# A minibinder on the helical face of ribosomal protein eL30

The binder covers a helical surface of large ribosomal subunit protein eL30 from Pyrobaculum calidifontis. This surface has a ridge of basic side chains, a patch of leucines and tyrosines, and a tryptophan with charged neighbours.

Target sequence: MIDIGRELQVAINTGKVIIGLRETKKSLLTGAPKLVIIAANAPRWAREDIEYYAKLAGVPIFTFPGSSIELGAAAKRPHKIMALAVVDPGQSEILKLVEHA

The binder has 71 residues and meets this surface with two helices.

Starting sequence: SRYRRIAEFFRRLFRRQREAARRRPEEREEILEGLAGDIELAEEMGELMKDPALRELFREAIEEGERLLAQ

All structures and binding outcomes here are computed, and none is measured. Each trial mutates the parent, the best design so far. Mutated residues always belong to the binder, and the partners they touch belong to the target.

## Helix 1 and the nonpolar patch

Trial 1. Binder Arg5 hydrogen-bonds to the target backbone at Leu28 and Gly31 and lies against Leu29, Leu56 and Ala57, while binder Glu30 rests on Trp45. Do isoleucine in place of Arg5 and phenylalanine in place of Glu30 leave binding unchanged?

Prediction: No, computed binding goes down, and the parent stays. No reliable bound arrangement emerges, so the new contacts are unknown. Isoleucine's inability to form side-chain hydrogen bonds may contribute.

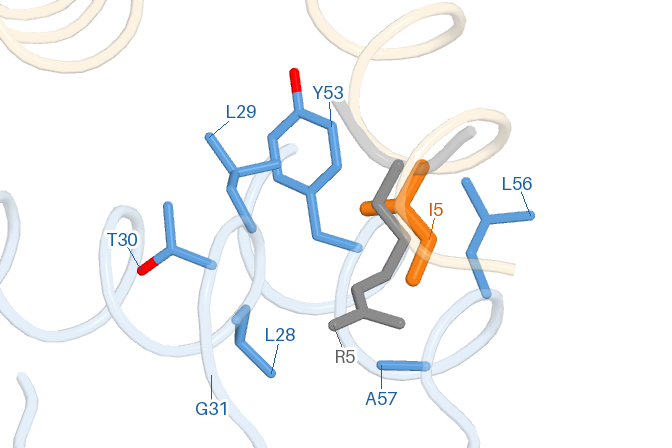
Isoleucine (orange) in place of Arg5 (gray), with target residues in blue, including Leu28, Leu29, Gly31 and Leu56. Dashes in these pictures mark polar contacts in a single prediction; the description keeps to bonds found in a majority of the models.

Trial 2. Binder Arg12 forms a salt bridge with Asp49 and leans on Tyr52 and Tyr53; binder Glu33 grazes Trp45. What do isoleucine in place of Arg12 and alanine in place of Glu33 do to binding?

Prediction: They leave modelled binding about the same and are not kept. Ile12 still meets both tyrosines, and Ala33 has no lasting contact. The lost salt bridge appears dispensable here.

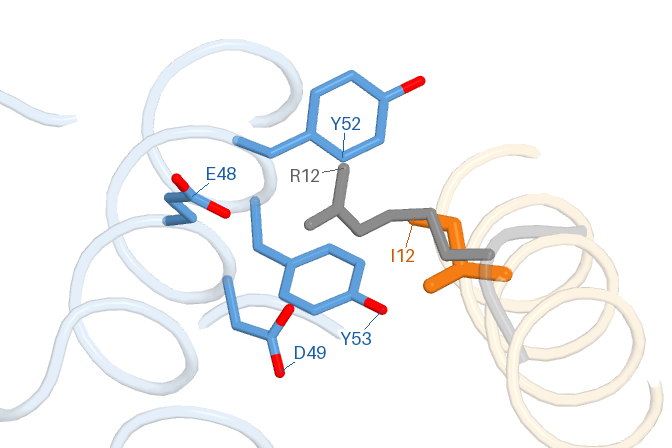
Isoleucine in place of Arg12, beside target Asp49, Tyr52 and Tyr53.

## Helix 2 and the basic ridge

Trial 3. Binder Glu44 pairs with Arg22 and Lys26. Binder Met45 covers Lys26, Leu29 and Thr30, and binder Leu48 brushes Thr30. In what direction, if any, would aspartate in place of Glu44, leucine in place of Met45 and threonine in place of Leu48 move binding?

Prediction: Expected binding moves upward, and this variant becomes the parent. Asp44 keeps only the Arg22 bridge and sits near the like-charged Glu23. Leu45 touches its partners lightly, and Thr48 has no steady partner. These sparser contacts do not explain the gain.

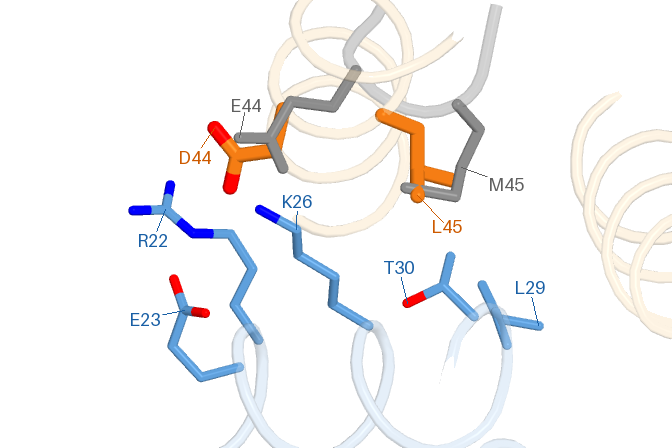
Aspartate in place of Glu44 and leucine in place of Met45, near target Arg22, Glu23, Lys26 and Leu29.

Trial 4. Binder Glu40 makes a salt bridge with Arg22, and binder Leu45 skims Lys26, Leu29 and Thr30. Where does a variant with tryptophan in place of Glu40 and threonine in place of Leu45 stand relative to the parent?

Prediction: Far behind in computed binding, so it is dropped. Its placement on the target is uncertain. Losing a charge pair and a nonpolar side chain together may loosen helix 2 from the ridge.

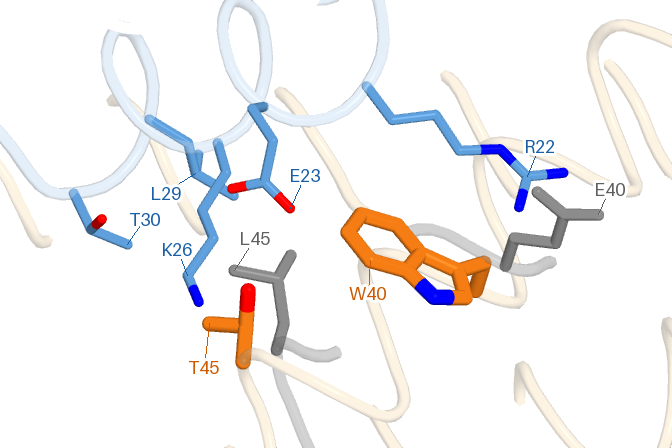
Tryptophan in place of Glu40 and threonine in place of Leu45, with target Arg22, Lys26, Leu29 and Thr30.

Trial 5. Binder Glu30 just reaches Arg44 and Trp45. Binder Asp38 pairs with Lys25, close to the target's acidic Asp49. How do tyrosine in place of Glu30 and glutamate in place of Asp38 affect the bound state?

Prediction: The modelled bound state is destabilised, and the parent stands. Tyr30 lies against Pro43 and Trp45, and Glu38 keeps the same charged neighbours. The binder shifts, and its Arg5 loses its hydrogen bonds to the target backbone. The larger side chains may force that move.

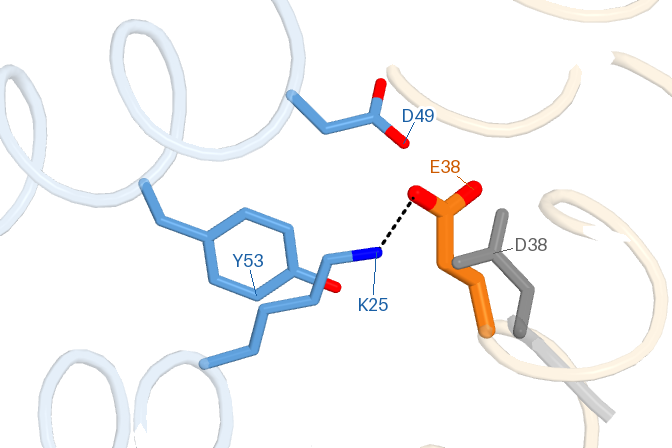
Glutamate in place of Asp38, beside target Lys25, Asp49 and Tyr53.

Trial 6. In the parent, Arg5 still bonds to the backbone of Leu28 and Gly31, and binder Leu41 nestles among Arg22, Lys25, Lys26 and Leu29. Do valine in place of Arg5 and asparagine in place of Leu41 reduce binding?

Prediction: Yes, they are expected to reduce it, and neither is kept. Val5 touches Leu29 and Leu56 without the backbone bonds. Asn41 hydrogen-bonds to Arg22 but leaves Lys25 and Leu29. Lysine and arginine have long hydrocarbon stems, which probably suit leucine better than a small amide.

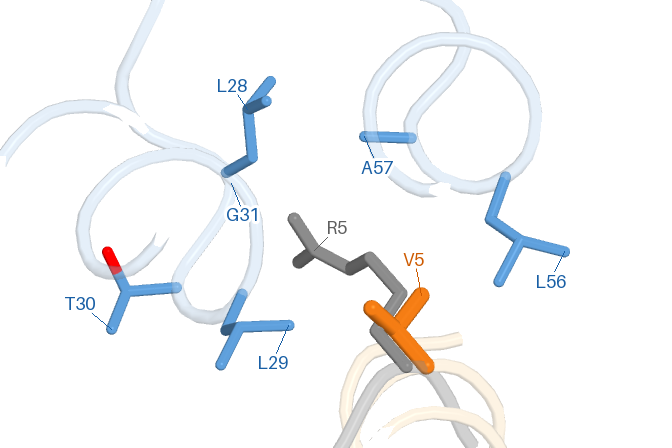
Valine in place of Arg5, near target Leu28, Leu29, Gly31 and Leu56.

Trial 7. Binder Asp44 pairs with Arg22 near target Glu23, while binder Met49, in a loop, has no regular partner. Do glutamate in place of Asp44 and proline in place of Met49 leave binding unchanged?

Prediction: No, computed binding goes up sharply, making this the parent. The restored Glu44 bridges both Arg22 and Lys26. The binder repositions, bringing its Phe9 onto Tyr52 and Leu56 and its Ile6 onto Leu29, while its Arg5 gives up the bonds to Leu28 and Gly31. Pro49 has no steady target contact but may stiffen the loop. The two contributions cannot be separated.

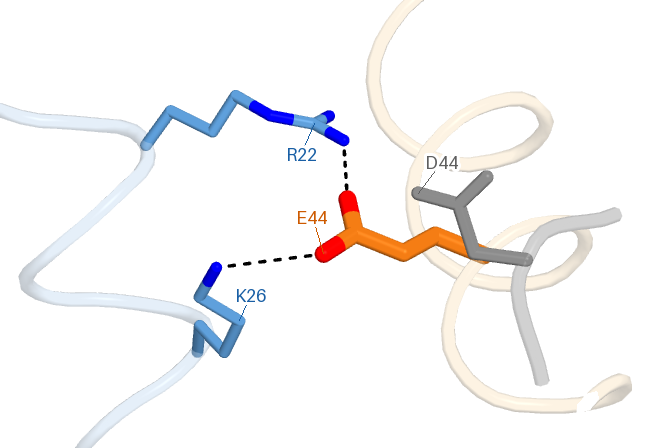
Glutamate in place of Asp44, with target Arg22 and Lys26 and the old binder laid onto the new pose.

Trial 8. Binder Arg24, in a loop, pairs with Glu48 and lies against the like-charged Arg44. Binder Asp38 bridges Lys25 and now hydrogen-bonds to Tyr53. What do tryptophan in place of Arg24 and glutamate in place of Asp38 do to binding?

Prediction: They impair modelled binding and are discarded. Trp24 touches Arg44, Trp45 and Glu48 but forms no salt bridge. Glu38 keeps its partners, yet binder Leu41 loses Lys25 and Tyr53. Both variants carrying Glu38 fall behind, suggesting that the longer acid fits poorly, though neither isolates it.

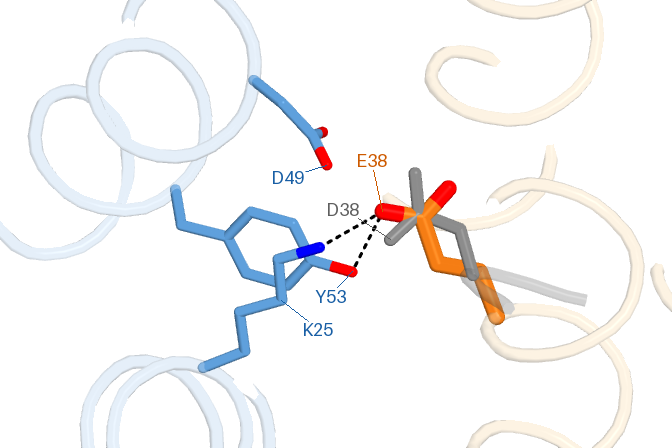
Glutamate in place of Asp38, among target Lys25, Asp49 and Tyr53.

## The rim and its polar contacts

Trial 9. Binder Arg16 rests on Tyr52, binder Glu30 on Trp45, and binder Leu41 on Arg22, Lys25, Lys26 and Tyr53. Which way, if any, would tyrosine in place of Arg16 and tryptophan in place of both Glu30 and Leu41 move binding?

Prediction: Expected binding moves steeply downward, and the parent remains. Tyr16 adds contacts with Trp45 and Glu48, Trp30 with Pro43 and Ala46, and Trp41 with Leu29. However, binder Arg2 loses Thr30 and binder Ile6 loses Leu29. The added bulk may pry the start of helix 1 away.

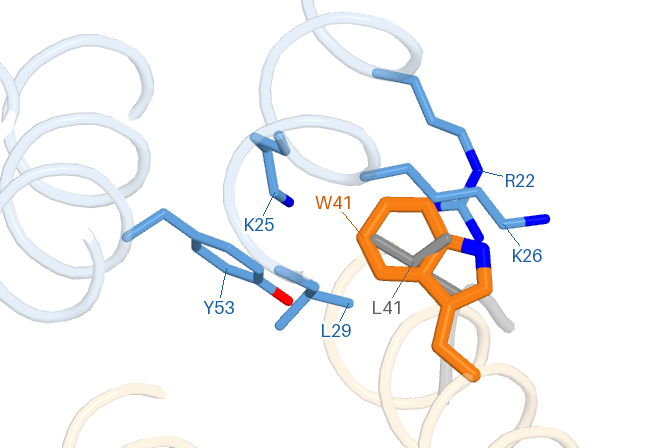
Tryptophan in place of Leu41, among target Arg22, Lys25, Lys26, Leu29 and Tyr53.

Trial 10. Binder Arg2 touches Thr30 and bonds to its backbone, and binder Gln17 hydrogen-bonds to Asp49. Where do phenylalanine in place of Arg2 and methionine in place of Gln17 put the design relative to the parent?

Prediction: Far behind in modelled binding, so it is set aside. Phe2 still touches Thr30, but Met17 finds no lasting partner. The binder moves, its Phe9 leaving Tyr52 and Leu56 and its Phe10 leaving Leu29. The lost hydrogen bonds may have been holding helix 1 in position.

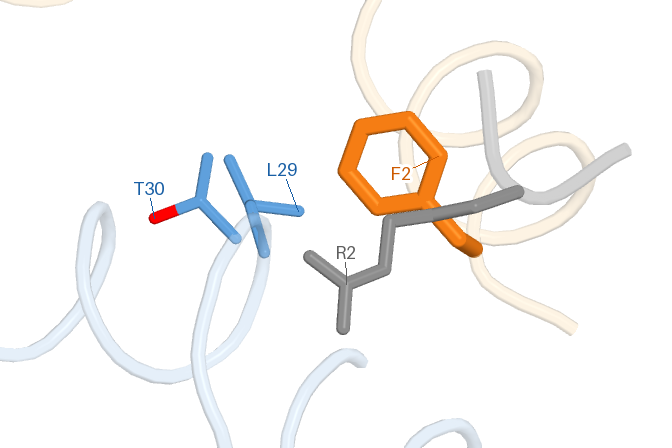
Phenylalanine in place of Arg2, beside target Leu29 and Thr30.

Trial 11. Binder Arg2 bonds to the Thr30 backbone, and binder Glu40 now only brushes Arg22. What is the impact of histidine in place of Arg2 and tyrosine in place of Glu40 on the bound state?

Prediction: Its computed stability is essentially unaltered, and the parent is retained. His2 bonds to the backbone of Leu29, and Tyr40 lies against Arg22. Unlike phenylalanine, histidine can donate a side-chain hydrogen bond, which may be why it is tolerated.

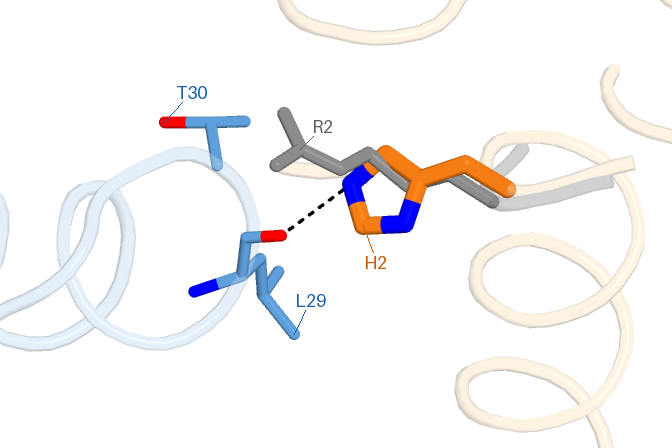
Histidine in place of Arg2, beside target Leu29 and Thr30.

Trial 12. Binder Arg12 now grazes Tyr52, and binder Glu30 rests on Trp45. Do tyrosine in place of Arg12 and leucine in place of Glu30 reduce binding?

Prediction: Yes, expected binding falls greatly, and both are rejected. The binder cannot be placed reliably, so contacts offer no explanation. This is another setback involving Glu30, although the ring at position 12 could also be responsible.

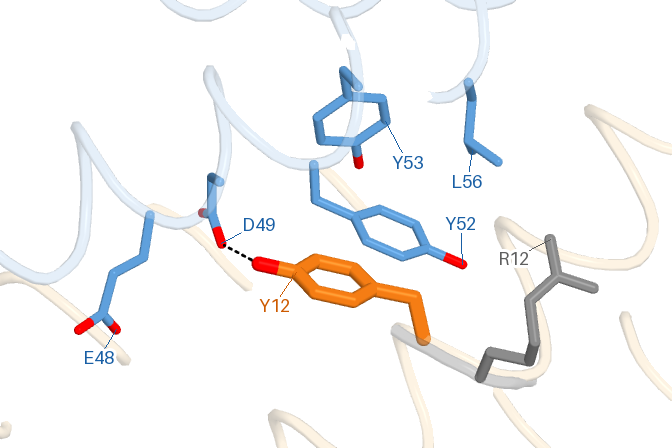
Tyrosine in place of Arg12, near target Asp49, Tyr52, Tyr53 and Leu56.

Trial 13. Binder Gln17 hydrogen-bonds to Asp49, and binder Leu45 sits against Lys26, Leu29 and Thr30. Do lysine in place of Gln17 and methionine in place of Leu45 leave binding unchanged?

Prediction: No, computed binding goes up, and this becomes the parent. Lys17 forms a salt bridge with Asp49, despite the nearby target Lys25, while the restored Met45 touches only Leu29. New hydrogen bonds join binder Arg5, Glu30 and Gly37 to target Leu56, Trp45 and Arg22, respectively. The charge pair is a plausible cause, but methionine may share the credit.

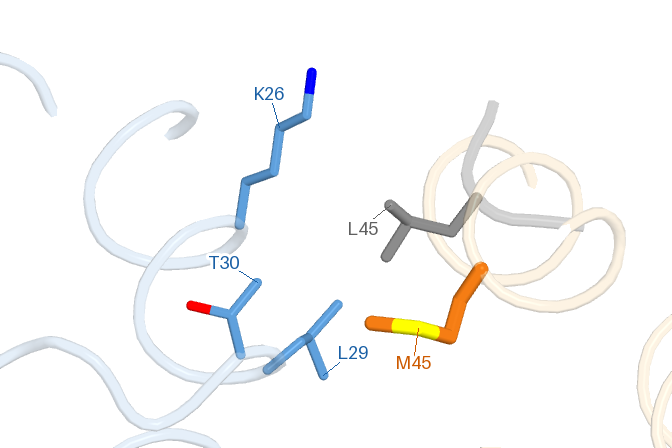
Methionine in place of Leu45, beside target Lys26, Leu29 and Thr30.

Trial 14. Binder Arg2 now bonds to the Leu29 backbone, binder Arg24 pairs with Glu48, and binder Glu27 pairs with Arg44. What do serine in place of Arg2, glutamate in place of Arg24 and tyrosine in place of Glu27 do to binding?

Prediction: They severely impair modelled binding, and none is kept. Ser2 has no steady contact, Glu24 pairs with Arg44 but faces the like-charged Glu48, and Tyr27 lies on Trp45. The new contacts probably fail to repay the lost backbone bond and original salt bridges.

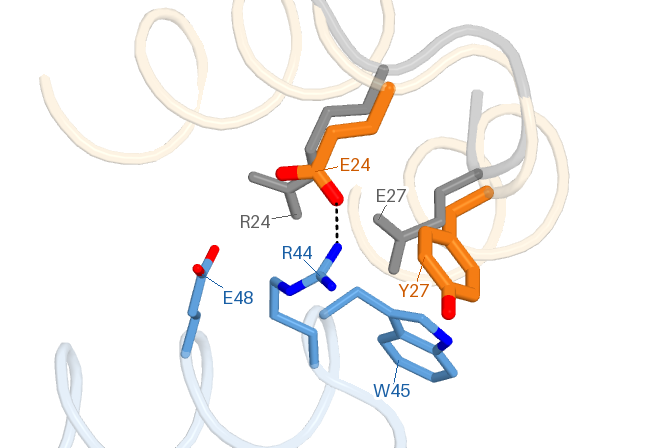
Glutamate in place of Arg24 and tyrosine in place of Glu27, near target Arg44, Trp45 and Glu48.

## The aromatic centre

Trial 15. Binder Phe9 spans Leu29, Tyr52, Tyr53 and Leu56, binder Phe10 touches Leu29, and binder Glu40 pairs with Arg22. In what direction, if any, would lysine in place of Phe9, isoleucine in place of Phe10 and tryptophan in place of Glu40 move binding?

Prediction: Expected binding moves far downward, and the parent stays. Lys9 touches Leu56 and bonds to its backbone but leaves the rest of the patch. Ile10 keeps Leu29, and Trp40 scarcely reaches Arg22. Swapping a ring for a charge on this nonpolar surface is probably costly, as may be the lost salt bridge.

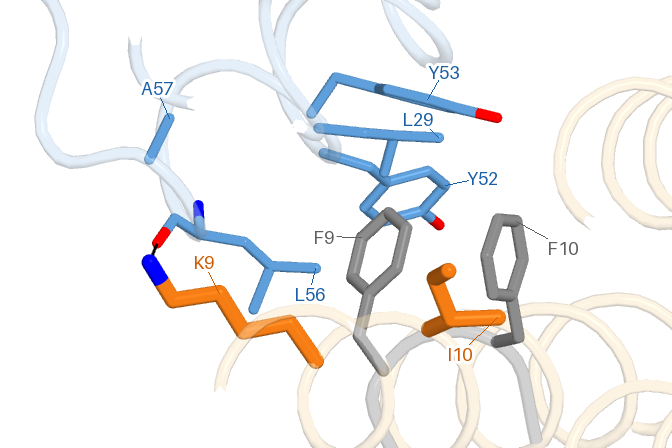
Lysine in place of Phe9 and isoleucine in place of Phe10, with target Leu29, Tyr52, Tyr53 and Leu56.

Trial 16. Binder Phe9 covers that same patch, and binder Glu30 both touches and hydrogen-bonds to Trp45. With methionine in place of Phe9 and valine in place of Glu30, where does the variant stand against the parent?

Prediction: Behind in computed binding, so it is not adopted. Met9 keeps Tyr52 and Leu56 but loses Leu29 and Tyr53. Val30 still meets Trp45, bonding through its own backbone. A flexible chain may cover the patch less well than a ring, though valine could also contribute.

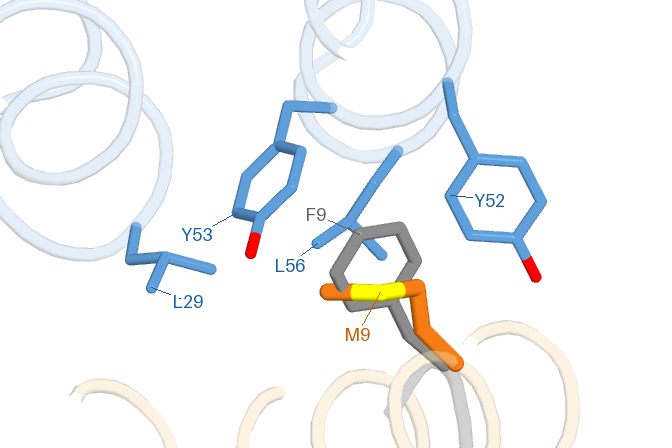
Methionine in place of Phe9, among target Leu29, Tyr52, Tyr53 and Leu56.

Trial 17. Binder Phe10 touches Leu29, and binder Glu27 pairs with Arg44. Do tyrosine in place of Phe10 and arginine in place of Glu27 reduce binding?

Prediction: Yes, modelled binding is reduced, and the parent is kept. Tyr10 retains Leu29 and adds a hydrogen bond to Tyr53. Arg27 pairs with Glu48 but presses against the positive Arg44, and binder Arg2 and Arg5 lose their bonds to the target backbone. Repulsion and these losses may outweigh the additions.

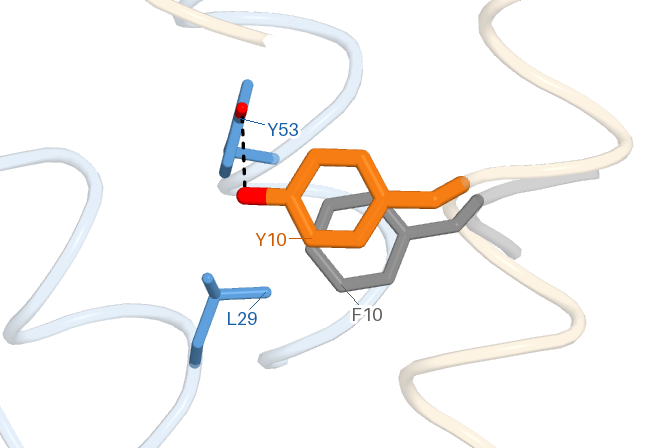
Tyrosine in place of Phe10, beside target Leu29 and Tyr53.

## The whole interface

The best design comes from trial 13. It has a confidently modelled interface and is predicted to bind far better than the start. Its net mutations are lysine in place of Gln17, threonine in place of Leu48 and proline in place of Met49.

Final sequence: SRYRRIAEFFRRLFRRKREAARRRPEEREEILEGLAGDIELAEEMGETPKDPALRELFREAIEEGERLLAQ

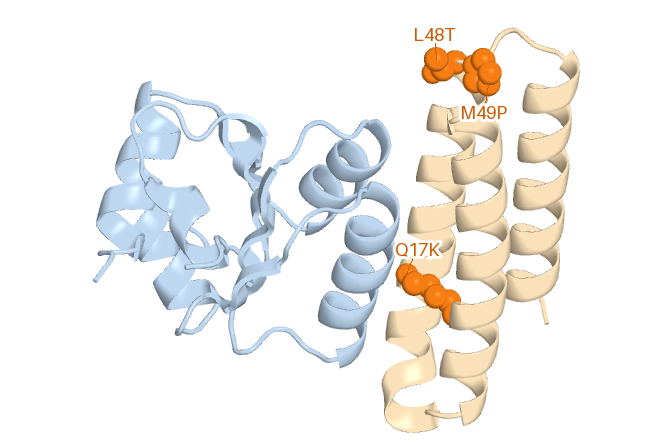
The final complex, with the target pale blue, the binder pale orange and side chains that differ from the start as orange spheres.

Since mutations always come in groups here, preferences at single positions are inferences. The predictions favor a nonpolar centre, with binder Phe9, Phe10, Leu13 and Met45 covering target Leu29, Tyr52, Tyr53 and Leu56. At binder position 41, a medium-sized leucine appears to suit the stems of the basic ridge.

Around that centre, they favor complementary charges. Binder Asp38, Glu40 and Glu44 face target Lys25, Arg22 and Lys26, while binder Lys17, Arg24 and Glu27 pair with target Asp49, Glu48 and Arg44. They also favor hydrogen-bond donors at binder positions 2 and 5, binder Glu30 beside target Trp45, and possibly Thr48 and Pro49 away from the contact surface of the binder.

The predictions count against variants that replace binder Phe9, lengthen Asp38, put tryptophan at 40 or 41, reverse the charges at 24 or 27, or make position 30 nonpolar or aromatic. Extra contacts from bulky side chains often come with weaker predicted binding, so each gain needs weighing against what is lost elsewhere.